Interviewer: What is the target?

Designer: A nucleoside deaminase from Thiomicrorhabdus.

Interviewer: And the site?

Designer: A mostly helical surface, rich in acidic side chains, with a few nonpolar ones among them.

Interviewer: The target sequence is: MNIEEMLKVAISEARTGLEEGGIPIGAALFSDDGTLLGKGHNRRVQDDDPAIHAETDAFRNAGRQTDYRKTVMVTTLSPCWYCSGLVRQFGIGTVIIGENETFKGGEDWLKENGVKVIVADNSECKQLLNQFIEKHPEIWNEDIGVPCECSNDEN

The starting design, a 90-residue minibinder, is: GRRRQRRELRATARVMEEIARALGDEEGLRLVERALRDIGNIEKMRKLVAHVIWSLAEQRRHPRYRRLRRKQRRAFKVWRRIFERWKRAQ

A model of the two together, with the target as the first chain:
Amino acid sequence: MNIEEMLKVAISEARTGLEEGGIPIGAALFSDDGTLLGKGHNRRVQDDDPAIHAETDAFRNAGRQTDYRKTVMVTTLSPCWYCSGLVRQFGIGTVIIGENETFKGGEDWLKENGVKVIVADNSECKQLLNQFIEKHPEIWNEDIGVPCECSNDEN
Amino acid sequence: GRRRQRRELRATARVMEEIARALGDEEGLRLVERALRDIGNIEKMRKLVAHVIWSLAEQRRHPRYRRLRRKQRRAFKVWRRIFERWKRAQ
């Protein structure tokens, strides 16, 4: 399965997330022979669980693997710091990123530490997320750790 | 079967209605009416559920937020199963 086909799986997950009312970010974990191991999407809104990012959802849905070194994590958006940590912790060898324009967290750290990083610069990934952010900027800001100006009086 | 699914869809719509009323969400209430009028229409239910989830998420400081979110999560588990099956059939 090529990069475009792998990314389509992640995009399909992002669209499902949007159709559910959530943030349209999707991901998938593949073996090096192109077998889909698991897929998922951001569920912070649907499941009221800010820890469920697309990458963590895909990773857990893949089930226990004994070796991640030749696996490929495909995601519609450049991974945040803790999802980048997941990639490093388990030795996921390759990350394919749909776009890094809207957000960029641990991408450079992954490159610097032996992870193969491929940025597809995919317009559909950008459009899905930007359309969501335009309509629901407060939900997006929450997901990236930016405080809401009207609600946070307990620091 | 179909009878069970229709009961589950009605129950889901009623939870979304309770949430929309608590939030003062007039658009949510219009979507409830449309979905209940045509209960087998999964696309109308999808629009309702997605809208109410957005509406509730934007009002996280609402006094009843935690209770409404618990109800929404329970209903959403049922809804997600139905919606995923419907999507695979498309």
């Amino acid at each position: 399965m090529n990069i475009e086909e792998m990314l389509k799986v992640a995009i399909s997950e992002a669209r499902t997330g949007l159709e559910e009312g959530g943030i349209p970010i999707g991901a998938a974990l593949f073996s090096d022979d192109g077998t889909l191991l698991g897929k998922g999407h951001n569920r912070r809104v649907q499941d009221d669980d800010p820890a469920i990012h697309a990458e963590t959802d895909a990773f857990r849905n893949a089930g226990r693997q004994t070796d991640y070194r030749k696996t490929v994590m495909v995601t519609t958006l450049s991974p945040c710091w803790y999802c980048s940590g997941l990639v490093r912790q388990f030795g996921i060898g390759t990350v394919i990123i749909g776009e890094n324009e809207t957000f960029k967290g641990g991408e450079d750290w992954l490159k610097e530490n032996g992870v193969k990083v491929i940025v597809a610069d995919n317009s559909e990934c950008k459009q899905l997320l930007n359309q969501f952010i335009e309509k629901h900027p407060e939900i997006w800001n929450e997901d990236i750790g930016v405080p809401c100006e009207c609600s946070n009086d307990e620091n | 079967g179909r009878r069970r699914q229709r009961r589950e869809l009605r129950a889901t719509a009623r939870v979304m209605e309770e949430i929309a009323r608590a939030l003062g969400d007039e658009e949510g209430l219009r979507l409830v009416e449309r979905a209940l009028r045509d209960i087998g229409n999964i696309e109308k239910m999808r629009k309702l559920v997605a809208h109410v989830i957005w509406s509730l998420a934007e009002q996280r400081r609402h006094p009843r937020y935690r209770r409404l979110r618990r109800k929404q999560r329970r209903a959403f588990k049922v809804w997600r199963r139905i919606f995923e099956r419907w999507k695979r059939a498309q």

What are the comparisons based on?

Designer: All structures and outcomes are computed predictions, with no experimental confirmation.

Interviewer: What does Q72Y+R80I do to the binder?

Designer: It underperforms the start by a wide margin in silico. In helix 4, Q72 hydrogen-bonds to the backbone of target Q46, and R80 forms a salt bridge with target D47. With both replaced, no reliable pose emerges, and neither edit can be blamed alone.

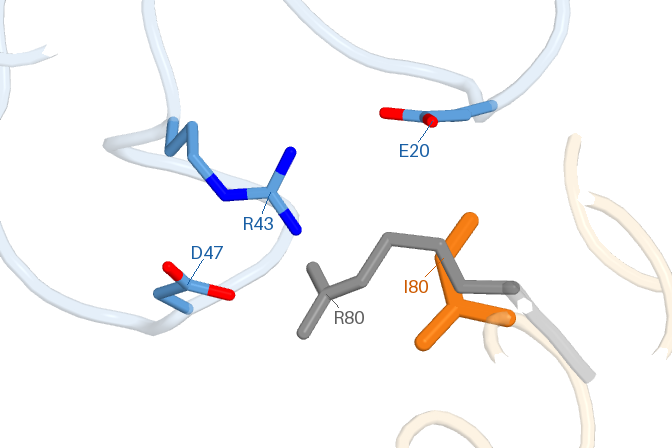
R80I beside target E20, R43 and D47, with the old side chain gray, the new one orange and target residues blue. Each close-up shows one of several predicted models, with close polar atoms joined by dashes; the text goes by what most predictions agree on, which may be fewer bonds.

Interviewer: And L48A+Q59K?

Designer: This greatly outperforms the start in silico and becomes the best design so far. Position 48, in helix 3, has no lasting target contact either way. Loop residue Q59 has none either, but K59 rests against target E154, where a positive charge plausibly helps. Contacts shift elsewhere too, with binder R64 gaining a hydrogen bond to target N155, so the credit stays with the pair.

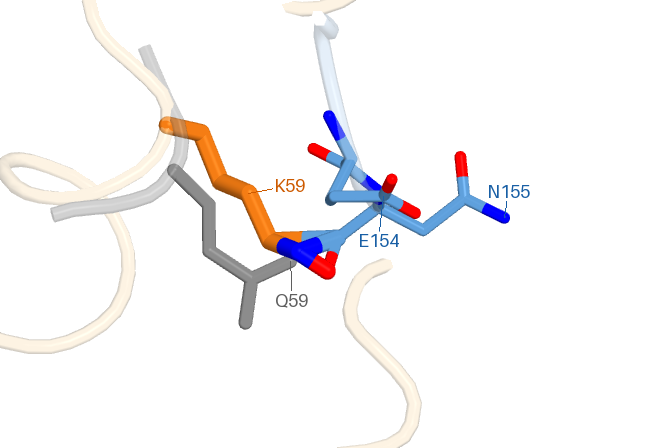
Q59K with target E154 and N155.

Interviewer: How about Y65K+R69Y?

Designer: In silico it badly underperforms the best design so far. In helix 4, Y65 only grazes target E154, while R69 forms a salt bridge with target D48. Removing that charge pairing may matter, but the variant has no dependable pose to inspect.

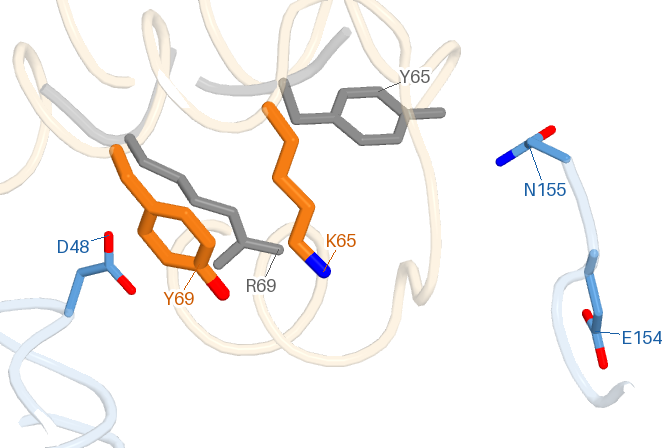
Y65K+R69Y with target D48, E154 and N155.

Interviewer: What happens with L23A+F83G?

Designer: It underperforms heavily in silico. L23, in helix 1, makes no steady contact, whereas F83, in helix 4, lies against target E19 and E20. Glycine removes that ring and tends to loosen helices, though L23A could also disturb the fold. The placement of the binder becomes uncertain.

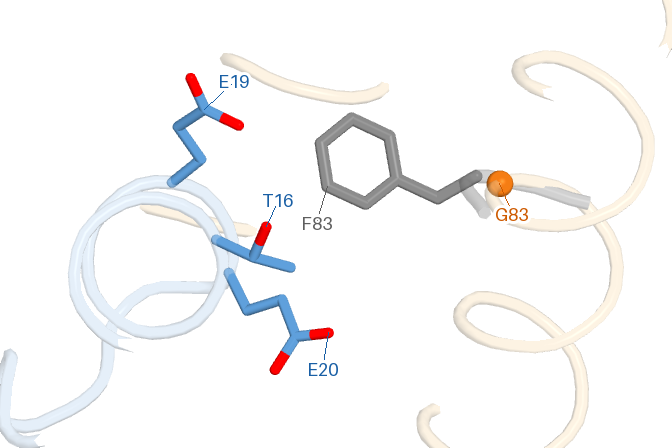
F83G, laid onto the earlier design's pose, with target T16, E19 and E20.

Interviewer: And Y65Q+K87H?

Designer: That design underperforms in silico. Binder K87 hydrogen-bonds to target T16 and pairs with E19; the shorter, mostly neutral histidine only brushes them. Q65 also loses the tyrosine's faint contact. The missing salt bridge is a likely cost, though not an isolated one.

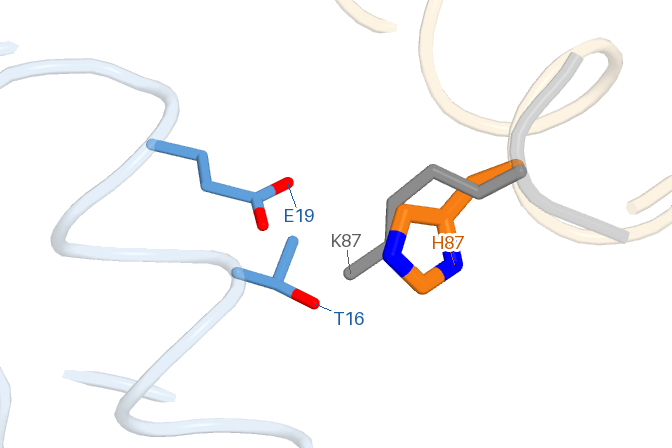
K87H with target T16 and E19.

Interviewer: What about I53A?

Designer: On its own, it underperforms sharply in silico. I53, in helix 3, nestles against target G21, V45 and Q46, while alanine scarcely reaches E20 and V45. A methyl group seems too small to fill that space.

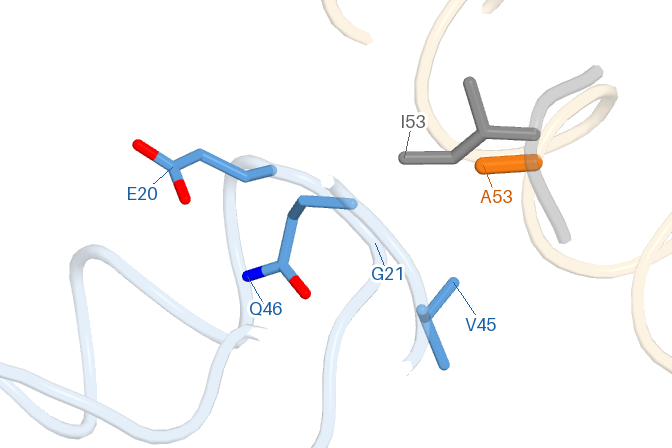
I53A with target E20, G21, V45 and Q46.

Interviewer: How does R34A+L36R fare?

Designer: It outperforms the best design so far in silico, and both edits carry forward. These helix 2 positions have no steady target contact before or after, and binder R64 even loses its bond to target N155. The contacts don't explain the gain.

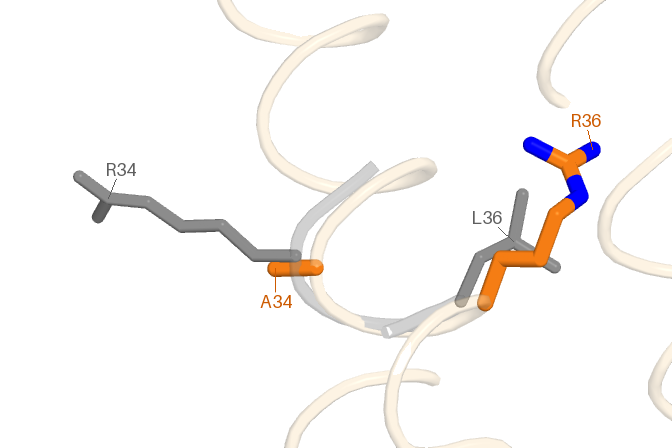
R34A+L36R, with no target residue near enough to draw.

Interviewer: And F76M+R80M?

Designer: The pair underperforms in silico. In helix 4, F76 covers target E20 and Q46, but M76 keeps only Q46. M80 now leans on those same target residues yet gives up arginine's salt bridge to D47. Nonpolar contact apparently fails to make up for the combined losses.

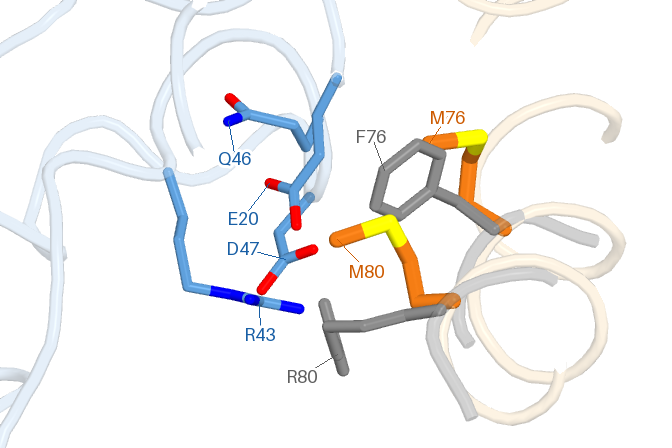
F76M+R80M with target E20, R43, Q46 and D47.

Interviewer: What does A50R do?

Designer: It underperforms by a large margin in silico. A50, in helix 3, lightly touches target E19, E20 and G21. Arginine presses against E20 and G21 but forms no salt bridge, and binder R73 loses its own with target D48. I infer that the added bulk disturbs the fit.

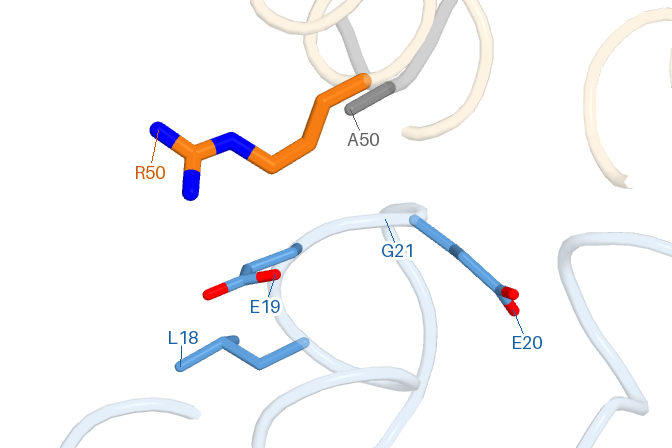
A50R with target L18, E19, E20 and G21.

Interviewer: And A50P+R69W?

Designer: In silico, this underperforms severely. P50 keeps alanine's light contacts, but proline can distort a helix, and nearby binder I53 loses target V45. W69 still lies against target D48 without arginine's salt bridge. Either edit could be responsible.

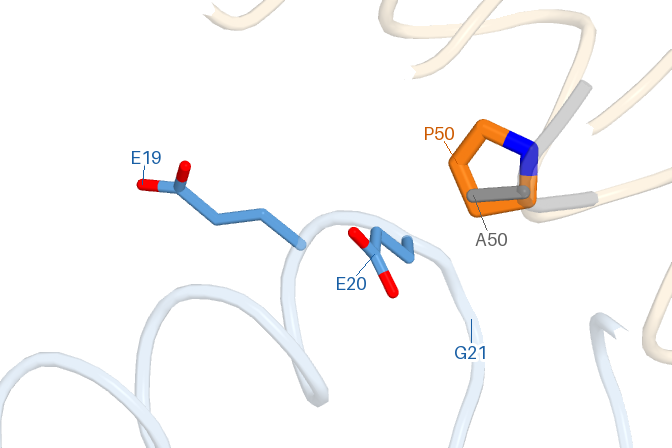
A50P with target E19, E20 and G21.

Interviewer: What about W54L?

Designer: It strongly outperforms the best design so far in silico and takes its place. In helix 3, tryptophan touches and hydrogen-bonds to target H136. Leucine gives up the bond but packs against target G21, V45, F132 and H136, and binder R69 regains a hydrogen bond to the backbone of target V45. The compact nonpolar side chain probably seats better in this partly hydrophobic patch.

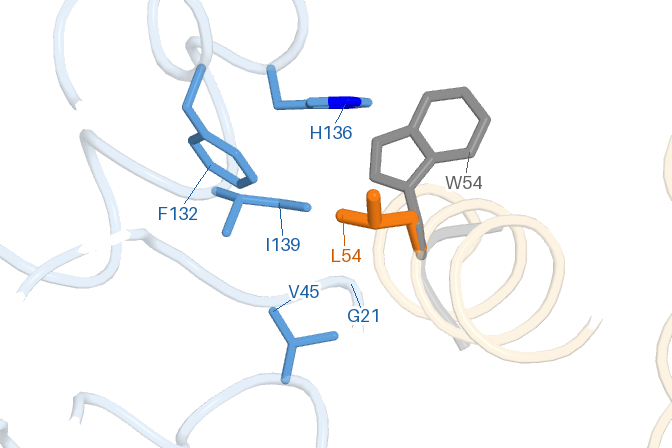
W54L with target G21, V45, F132, H136 and I139.

Interviewer: How does I53H+R80W compare?

Designer: It underperforms drastically in silico. A polar ring replaces the isoleucine against target G21, V45 and Q46, and a bulky neutral one replaces the arginine paired with target D47. No trustworthy pose results, so the new contacts are unknown.

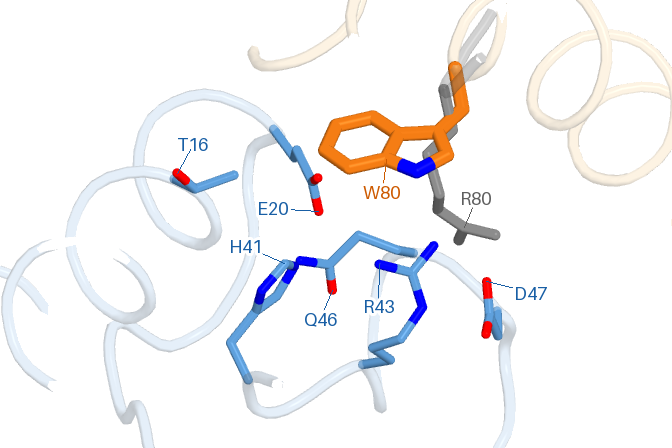
R80W with target T16, E20, H41, R43, Q46 and D47.

Interviewer: And I53F+F83Y?

Designer: Here the design greatly underperforms in silico. F53 keeps target Q46 but loses G21 and V45. Y83 gains a hydrogen bond to target E19 but no longer covers E20. The edits aren't separated, but together with I53A, this suggests position 53 depends on shape as well as hydrophobicity.

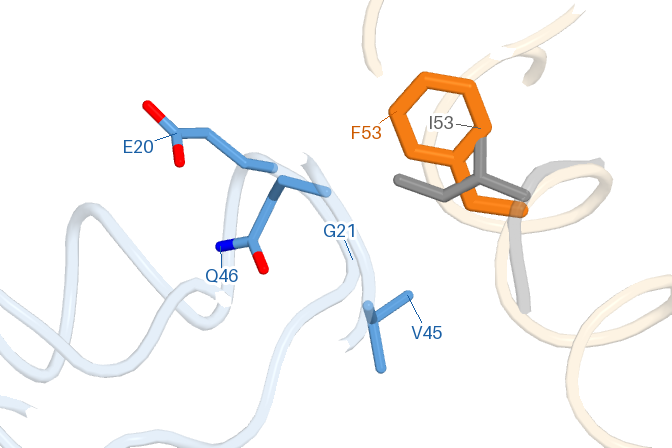
I53F with target E20, G21, V45 and Q46.

Interviewer: What does R80N do?

Designer: It underperforms in silico. Binder R80 sits against the like-charged target R43 while pairing with D47. Asparagine removes both the repulsion and the salt bridge, and hardly touches target E20 and R43. Arginine's reach and charge appear worth the awkward neighbor.

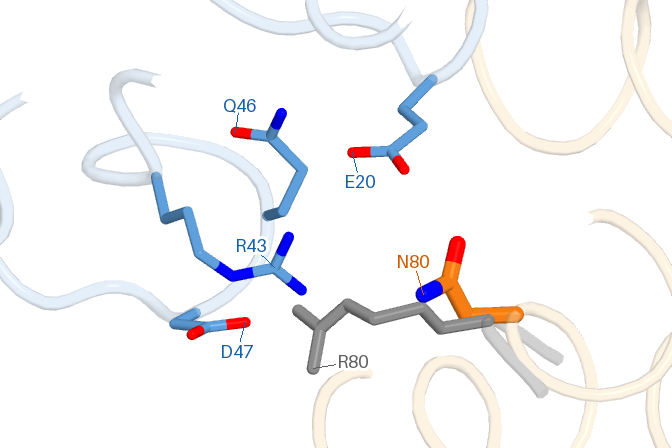
R80N with target E20, R43, Q46 and D47.

Interviewer: And Q72M?

Designer: It roughly ties the best design so far in silico and isn't kept. Binder Q72 hydrogen-bonds to the backbone of target V45 and Q46, while methionine makes no lasting contact. Binder R69 switches its backbone bond from target V45 to Q46, which may partly compensate.

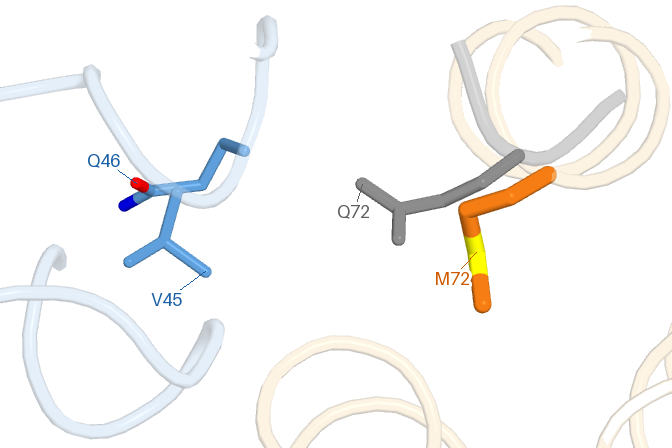
Q72M with target V45 and Q46.

Interviewer: How about R80M+F83L?

Designer: This underperforms steeply in silico. M80 touches target E20 but loses the bridge to D47, and L83 loses the ring's contact with target E19 and E20. Both losses may contribute.

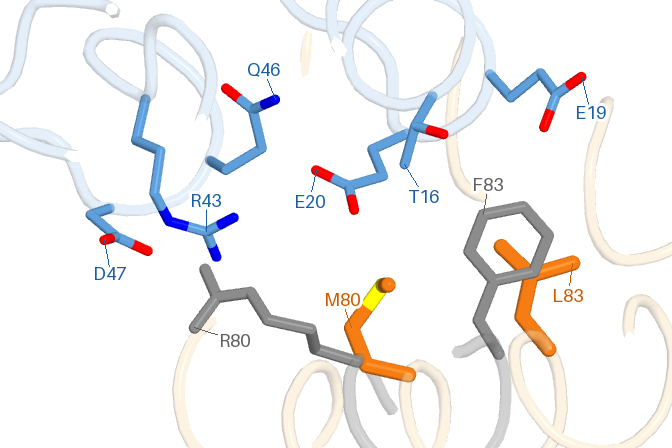
R80M+F83L with target T16, E19, E20, R43, Q46 and D47.

Interviewer: Which design is best overall?

Designer: The one carrying R34A+L36R+L48A+W54L+Q59K, which far outperforms the start in silico and has a confidently predicted interface. Its sequence is: GRRRQRRELRATARVMEEIARALGDEEGLRLVEAARRDIGNIEKMRKAVAHVILSLAEKRRHPRYRRLRRKQRRAFKVWRRIFERWKRAQ

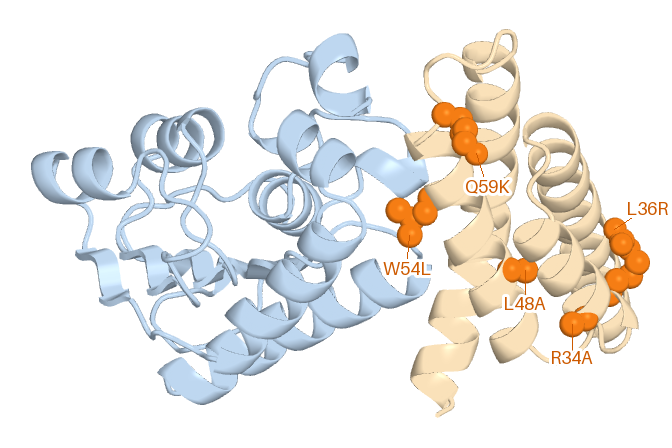
The final complex, with the target pale blue, the binder pale orange and side chains that differ from the start as orange spheres.

Interviewer: So what does this target want from a binder?

Designer: On helix 3, the predictions favor branched nonpolar side chains: I53 against target G21, V45 and Q46, and L54 reaching target F132 and H136. Position 50 does better with alanine than arginine.

On helix 4, they favor positive charges facing the target's acids, with R80 at D47 the best supported. Binder R69 at target D48 and binder K87 at target E19 also look useful, as do the rings of F76 and F83 over the target's glutamates, though these are only changed in paired edits. Binder R46, E58, R60 and R73 make contacts too, but go untested. Q72's hydrogen bonds appear dispensable.

The predictions argue against shrinking I53, crowding position 50, putting tryptophan at 54 or trading away the salt bridges of helix 4.